The target is a type II toxin-antitoxin system RelE/ParE family toxin.

Target sequence: MNWGEVELEPEVVEWFDSLGQDDQETVIFYVDLLAERGVLLDEPYTRQLDGKLRELRFYLSREAVRITYWIASGRRIILLTVFRKHRMRETAEIDRAVRAMKRCAAEAHTVEEEEIHG

Starting antibody Fv, with heavy (HC) and light (LC) chains each numbered sequentially: VH: QVQLQQSGPRLVRPSQTLSLTCAISGDSITSRDYFWSWIRQSPSRGLEWLGRTYFQFRWFDDYAVSVKSRITVNPDTSRNQFTLQLNSVTPEDTALYYCARADINFDTGDQYIDYWGQGTLVTVSS VL: QSALTQPASVSGSPGQSITISCTGTSSDIGGFDYVSWYQQHPDKAPKVLLYEVSKRYSGVSSRFSGSKSGNTASLTISGLQAEDQADYHCSSFSGDEAYVFGGGTKLTVL

Computed backbone of the complex, before any changes:
Amino acid sequence: MNWGEVELEPEVVEWFDSLGQDDQETVIFYVDLLAERGVLLDEPYTRQLDGKLRELRFYLSREAVRITYWIASGRRIILLTVFRKHRMRETAEIDRAVRAMKRCAAEAHTVEEEEIHG
Amino acid sequence: QVQLQQSGPRLVRPSQTLSLTCAISGDSITSRDYFWSWIRQSPSRGLEWLGRTYFQFRWFDDYAVSVKSRITVNPDTSRNQFTLQLNSVTPEDTALYYCARADINFDTGDQYIDYWGQGTLVTVSS
Amino acid sequence: QSALTQPASVSGSPGQSITISCTGTSSDIGGFDYVSWYQQHPDKAPKVLLYEVSKRYSGVSSRFSGSKSGNTASLTISGLQAEDQADYHCSSFSGDEAYVFGGGTKLTVL
């Protein structure tokens, strides 16, 4: 029984579709683990980046991969961006993920307002 | 204290398989904090990373392009050790072979080698 | 062929400072902050001195420091001591995290 439901932003979908089968298997494993445990999945698998923004951490083929995500209302786990680590702090990638999260949050709020008025 | 203890034959004939073992004490080979690696050193090429094995949710391995068609690195969890097998050796494979532990830094993504075995000089000669 | 270029040898007198360079490309040293330095005394295995360009491994003297500019990383040893006479190796990630090493530098303390 999963804790929440995982949703992928277009960047993550496109990246996932570009992977070979063994790499897709690895991604599915960690995303399923996140869906199963939700807020209880912590280090070393996840880390907080900025406010509600978090990252899922694993190795994929030789690379340290990060998928940024946040947990929206209704136990929705939304995968925002993906990148490879090159240094301790990837400031540009964190900033980009924060912007993606804010866009996503605005969309989620609009959907709830539509349901209430609709 | 972590120690890596190597064993294996020091003389191998051309076309045969070079096989070395690295026994780990003070750590578990299944720790997600480490990569278990093989590195060799020769006067002509210096230090050369060959490959590694590591555990995430199952065992994974990665091999250097230069040897990937001939190399296998295998974990043995029951003995807390890992092996190197290098097939079809030539005199160019003569080198001092090291097993090594790489410490994974999940915050930065770095993975530097913090423990080395004692080294095994393997000569490939007829 | 080493992927990273180091000088074959350097020398200095006790008390002096020396710098060992390690030059690669934008695909390794230029693209990653995952540069490490290893010290190797004769007939011994290498030991890590620095990682992540400039971080000292536990127990390593502050006489050892590291830096990087563009595609070149540098190890600086200040206050040279006789015990510093050894081979020094740099390493970096390259491409999809494959390790690459320099050819090594023999340091002689005169």

All structures and outcomes here are computed rather than measured, so real binding may differ.

## Trial 1

Q: What do HC I104V in CDR-H3 and LC F32Y in CDR-L1 do?

A: The pair is predicted to bind more tightly and becomes the incumbent, the best design so far. HC Val104 rests against target Tyr59, as isoleucine did. LC Tyr32 keeps the ring contact with target His86 and adds a hydrogen bond to target Glu63. Its hydroxyl plausibly helps, though neither edit is tested alone.

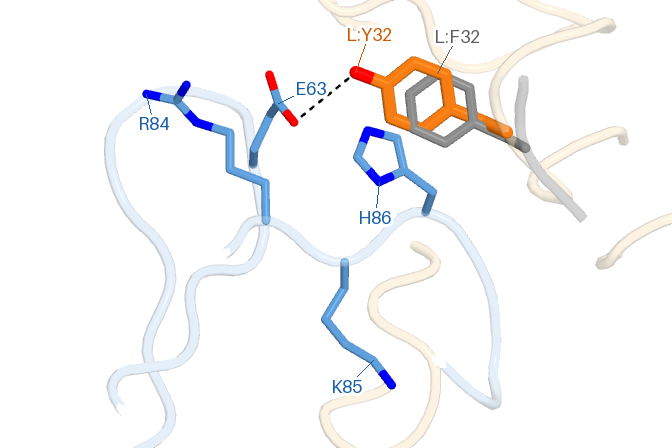
LC F32Y, with the old side chain gray, the new one orange, and target Glu63, Arg84, Lys85 and His86 blue. Each close-up shows one of several predicted models, with close polar atoms joined by dashes; the text follows the consensus of the predictions, so the two can differ.

## Trial 2

Q: How does HC T108E in CDR-H3 fare with LC F93N and A98D in CDR-L3?

A: The combination underperforms badly in silico and is dropped. HC Thr108 had touched target Met88, LC Phe93 target Arg62 and Glu63, and LC Ala98 target Arg62. The variant cannot be placed reliably, perhaps because more polar side chains spoil this packing.

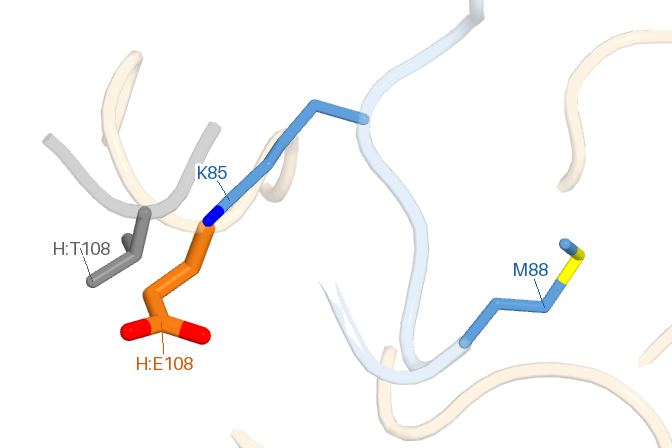
HC T108E beside target Lys85 and Met88.

## Trial 3

Q: What follows from HC G109D in CDR-H3?

A: The predicted effect is strongly negative, so glycine stays. Its backbone hydrogen-bonds to target Tyr59, whereas aspartate yields no dependable pose. The loop may need glycine's small size or backbone freedom.

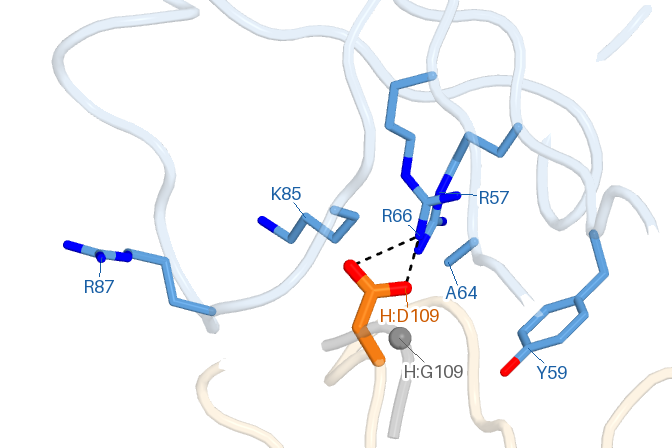
HC G109D among target residues including Arg57, Tyr59 and Arg66.

## Trial 4

Q: What about HC F106W and Y112T in CDR-H3, plus LC G95S in CDR-L3?

A: This variant outperforms in silico, and all three edits carry forward. HC Trp106 preserves phenylalanine's packing against target Pro44, Arg57 and Tyr59 and its backbone bonds to target Arg57 and Arg66, while also reaching target Phe58. Before and after, HC position 112 lacks lasting contact and LC position 95 only grazes the target. The larger ring may contribute, but its effect is not isolated.

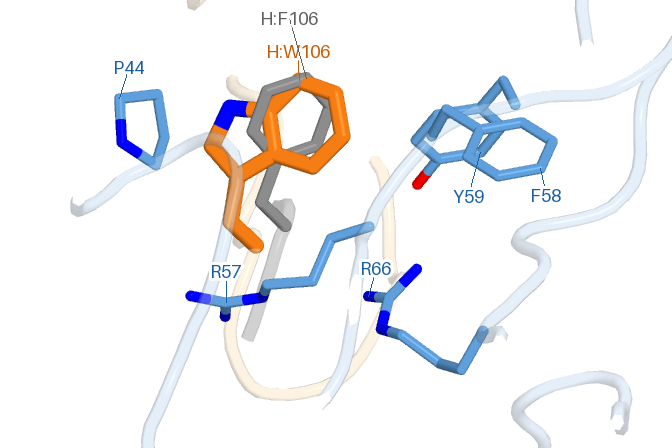
HC F106W with target Pro44, Arg57, Phe58, Tyr59 and Arg66.

## Trial 5

Q: How do HC Q56W in CDR-H2 and HC W106Q compare with the incumbent?

A: The variant is predicted to bind far more weakly and is discarded. It replaces a glutamine that hydrogen-bonds to target Tyr30 with a bulky ring, and removes the ring lying against target Pro44 and Tyr59. Either could explain why no credible complex emerges.

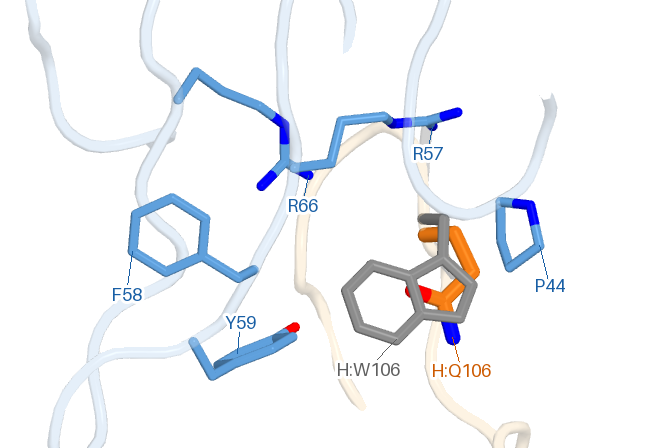
HC W106Q overlaid on the earlier pose, near target Pro44, Arg57 and Tyr59.

## Trial 6

Q: What does HC F57E in CDR-H2 do?

A: The predicted effect is positive, making this the incumbent. Phenylalanine lay against helical target residues Thr26, Phe29 and Tyr30. Glutamate instead contacts target Phe29, Leu33 and Tyr45, hydrogen-bonds to that tyrosine and forms a salt bridge with target Arg37. The gain may reflect these polar partners, relief from a bulky ring, or both.

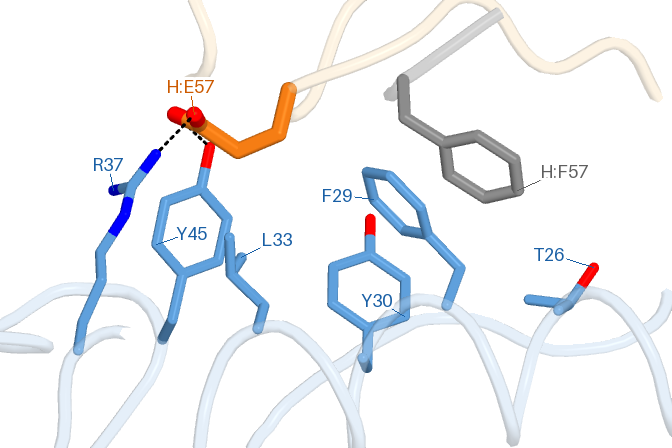
HC F57E with target Phe29, Leu33, Arg37 and Tyr45.

## Trial 7

Q: What happens with HC F35V in CDR-H1 and LC Y32F?

A: The pair underperforms severely in silico and is not kept. Valine removes a ring from beside target Tyr59, and phenylalanine lacks the hydroxyl that bonds to target Glu63. The resulting pose is uncertain, and the two losses cannot be separated.

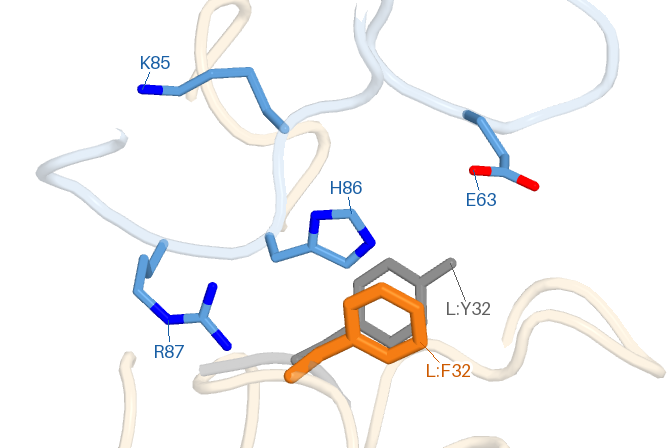
LC Y32F overlaid on the earlier pose, near target Glu63 and His86.

## Trial 8

Q: What is the effect of HC D33N in CDR-H1?

A: Predicted binding is essentially unchanged, and the incumbent stays. Aspartate has no persistent target contact, and asparagine merely brushes target Pro44, suggesting that this peripheral charge matters little.

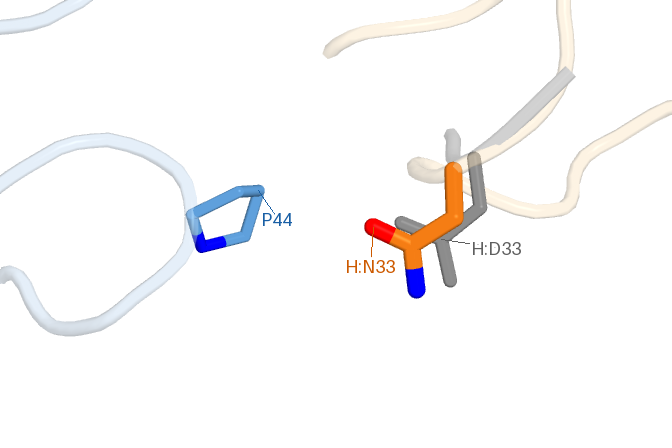
HC D33N beside target Pro44.

## Trial 9

Q: How do HC G109Y and D110V in CDR-H3 fare with LC Y34R in CDR-L1?

A: The predicted effect is sharply negative, and none is retained. In the incumbent, HC Gly109 bonds to target Tyr59, which HC Asp110 skims, while LC Tyr34 meets target His86 and the backbone of target Lys85. The variant has no trustworthy pose. Losing glycine may suffice, as in trial 3, although the other edits could contribute.

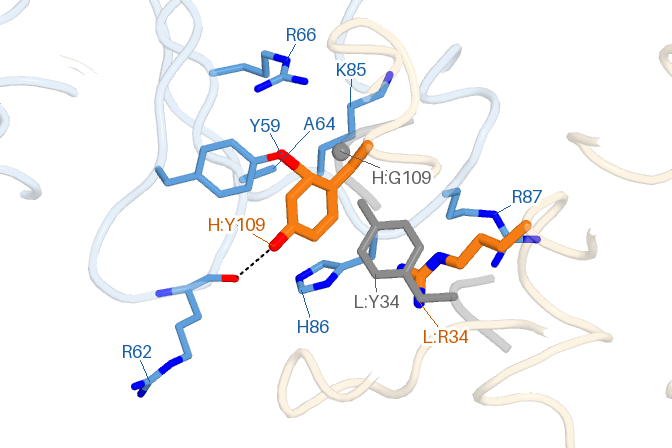
HC G109Y and LC Y34R near target Tyr59, Lys85 and His86.

## Trial 10

Q: What comes of HC F35V with LC D33Q in CDR-L1 and LC F93W?

A: The design is predicted to bind much more weakly and is set aside. The edits remove a ring against target Tyr59, neutralize the salt-bridge partner of target Arg87 and enlarge the ring beside target Arg62 and Glu63. Any might hurt, but the modelled complex is too uncertain to say which.

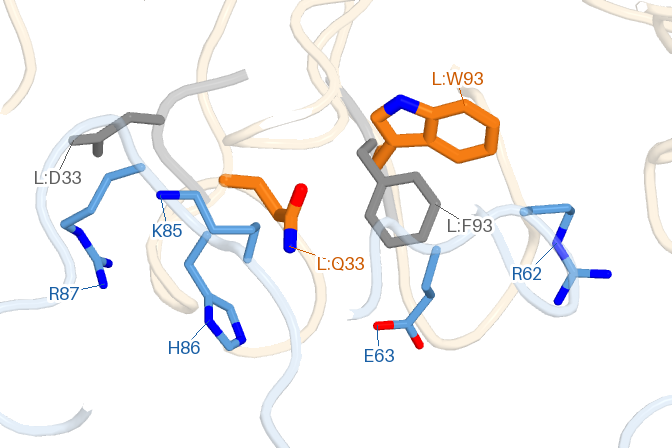
LC D33Q and F93W overlaid on the earlier pose, near target Arg62, Glu63 and Arg87.

## Trial 11

Q: What does HC N105M in CDR-H3 do?

A: It underperforms in silico, so asparagine remains. A faint contact with target Tyr59 disappears, and HC positions 56, 57 and 60 lose contacts with target Tyr30, Phe29 and Thr26, respectively. The local change explains little, so the effect may be indirect.

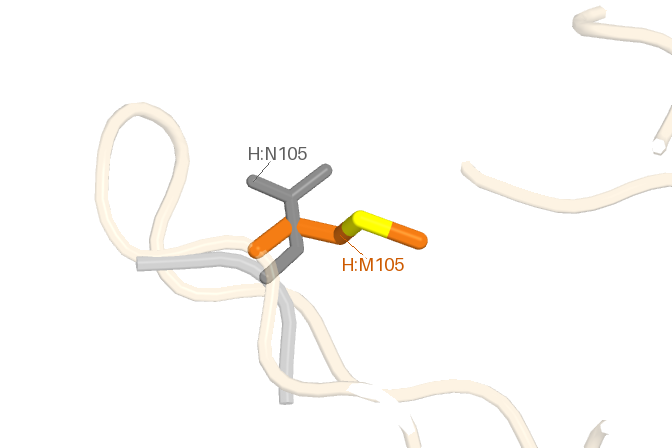
HC N105M, with no target residue close enough to draw.

## Trial 12

Q: How does the pairing of HC Q56N and D110S fare?

A: Its predicted effect is strongly negative, and the incumbent stands. HC Gln56 has a backbone hydrogen bond with target Tyr30 and leans on target Tyr45, while HC Asp110 hardly reaches the target. No reliable pose results. Asparagine may be too short, or the aspartate may help shape CDR-H3.

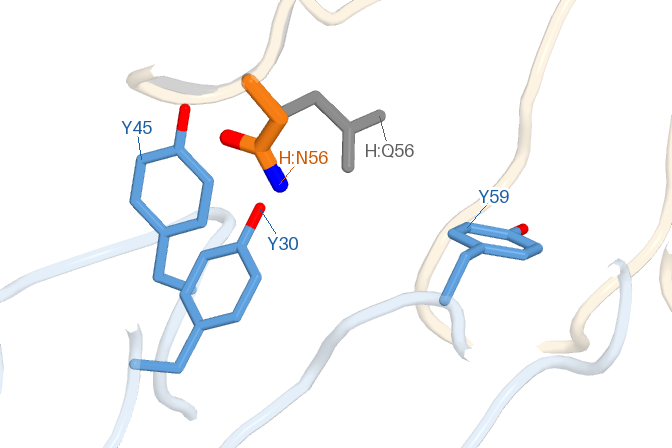
HC Q56N overlaid on the earlier pose, near target Tyr30, Tyr45 and Tyr59.

## Trial 13

Q: What results from HC E57G and V104I?

A: The variant performs about equally in silico and is not adopted. HC Gly57 gives up glutamate's packing and its salt bridge to target Arg37, making only a backbone bond to target Tyr45. HC Ile104 still contacts target Tyr59. Unless isoleucine compensates, this suggests that trial 6 owes more to removing the ring than to adding the charge.

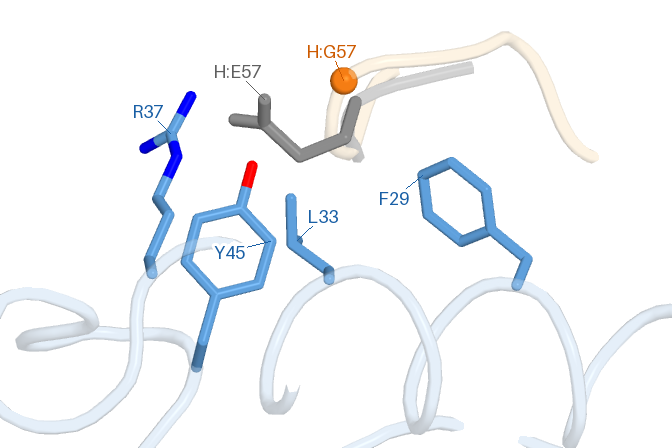
HC E57G with target Phe29, Leu33, Arg37 and Tyr45.

## Trial 14

Q: What happens with HC R58L in CDR-H2?

A: The design is predicted to bind far more weakly, so arginine stays. Arginine lies against target Phe29, whereas leucine finds no stable partner. The antibody shifts, and HC Glu57 loses its packing with target Leu33 and Tyr45. Arginine's length or charge may help position this loop.

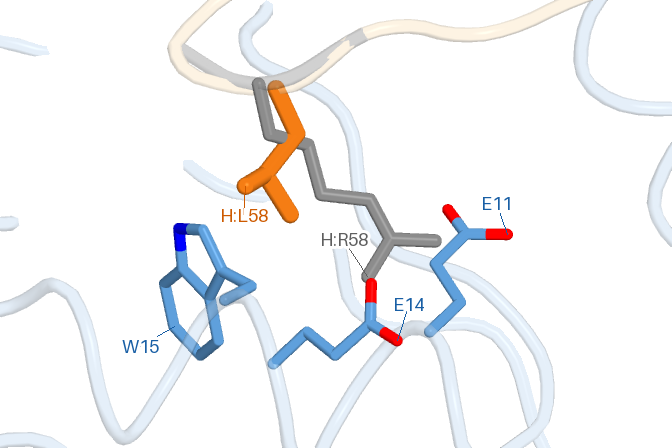
HC R58L, with the old binder overlaid on the new pose, near target Glu11, Glu14 and Trp15.

## Trial 15

Q: What do HC Y54W and E57Y, both in CDR-H2, do?

A: The predicted effect is negative, and both are dropped. HC position 54 goes from grazing target Tyr59 to packing against target Ser61. HC Tyr57 returns to target Thr26, Phe29 and Tyr30, hydrogen-bonding to the threonine but leaving target Arg37 and Tyr45. This fits a penalty for rings here, though the tryptophan may share responsibility.

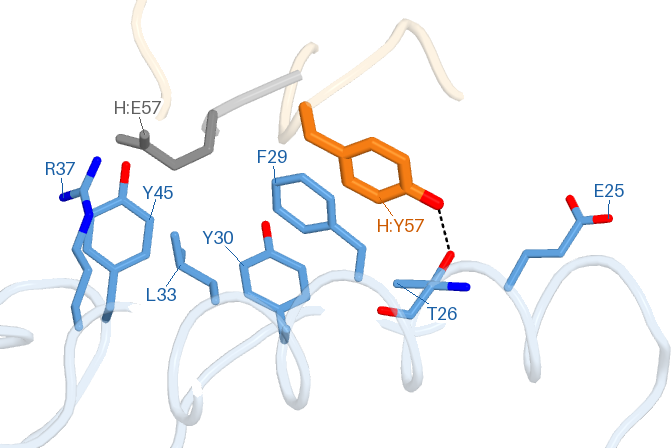
HC E57Y near target Thr26, Phe29, Tyr30 and Arg37.

## Trial 16

Q: How do HC Q56N and D110S fare alongside LC F93L?

A: The trio underperforms heavily in silico and is rejected. Beyond the edits of trial 12, it removes the ring against target Arg62 and Glu63. Placement is again unreliable, so leucine offers no rescue, and its own effect is unknown.

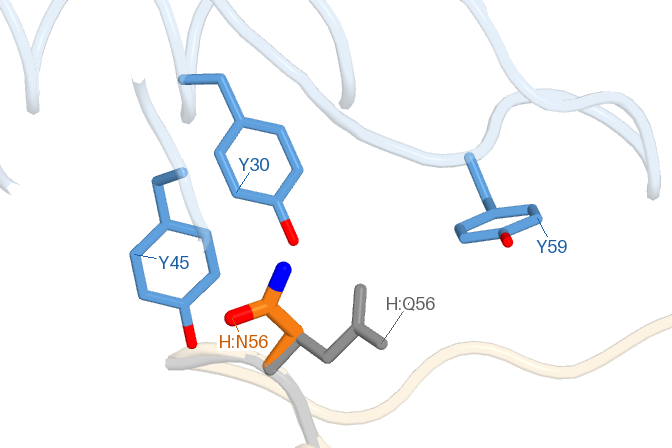
HC Q56N laid onto the earlier pose, beside target Tyr30, Tyr45 and Tyr59.

## The final design

The overall best is the trial 6 design, carrying HC F57E, I104V, F106W and Y112T with LC F32Y and G95S. It is predicted to bind far more tightly than the start.

Final sequence: VH: QVQLQQSGPRLVRPSQTLSLTCAISGDSITSRDYFWSWIRQSPSRGLEWLGRTYFQERWFDDYAVSVKSRITVNPDTSRNQFTLQLNSVTPEDTALYYCARADVNWDTGDQTIDYWGQGTLVTVSS VL: QSALTQPASVSGSPGQSITISCTGTSSDIGGYDYVSWYQQHPDKAPKVLLYEVSKRYSGVSSRFSGSKSGNTASLTISGLQAEDQADYHCSSFSSDEAYVFGGGTKLTVL

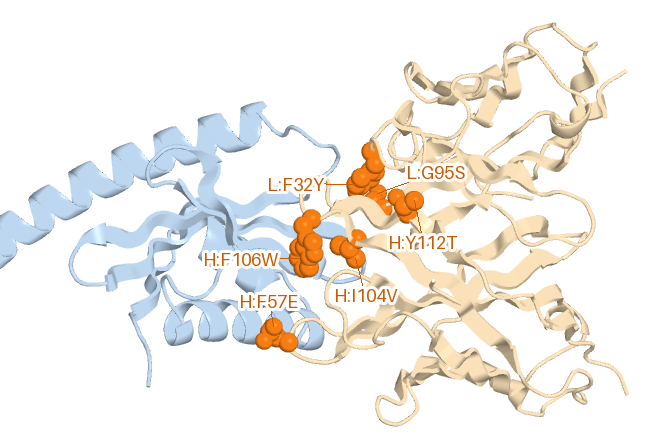
The final complex, with the target pale blue, the binder pale orange and side chains differing from the start as orange spheres.

## What the predictions favor

In CDR-H3, the predictions favor a large aromatic at HC 106 against target Pro44 and Arg57, glycine at HC 109 and asparagine over methionine at HC 105. HC Phe35 and a branched hydrophobic residue at HC 104 cover target Tyr59. HC Asp107, never edited, pairs with target Arg47 and Arg57.

In CDR-H2, they favor keeping HC Gln56 and Arg58, with a nonaromatic residue such as glutamate at HC 57. On the light chain, LC Tyr32, Asp33 and Tyr34 supply rings, hydrogen bonds and negative charge to the target's Lys85–Arg87 loop, while LC Phe93 covers target Arg62 and Glu63.

The clearest edits to avoid are HC G109D and R58L, each very costly alone in silico. Removing interface rings or combining HC Q56N with D110S is also disfavored, although that evidence comes from grouped edits, and the ring at HC 57 is predicted to be better removed.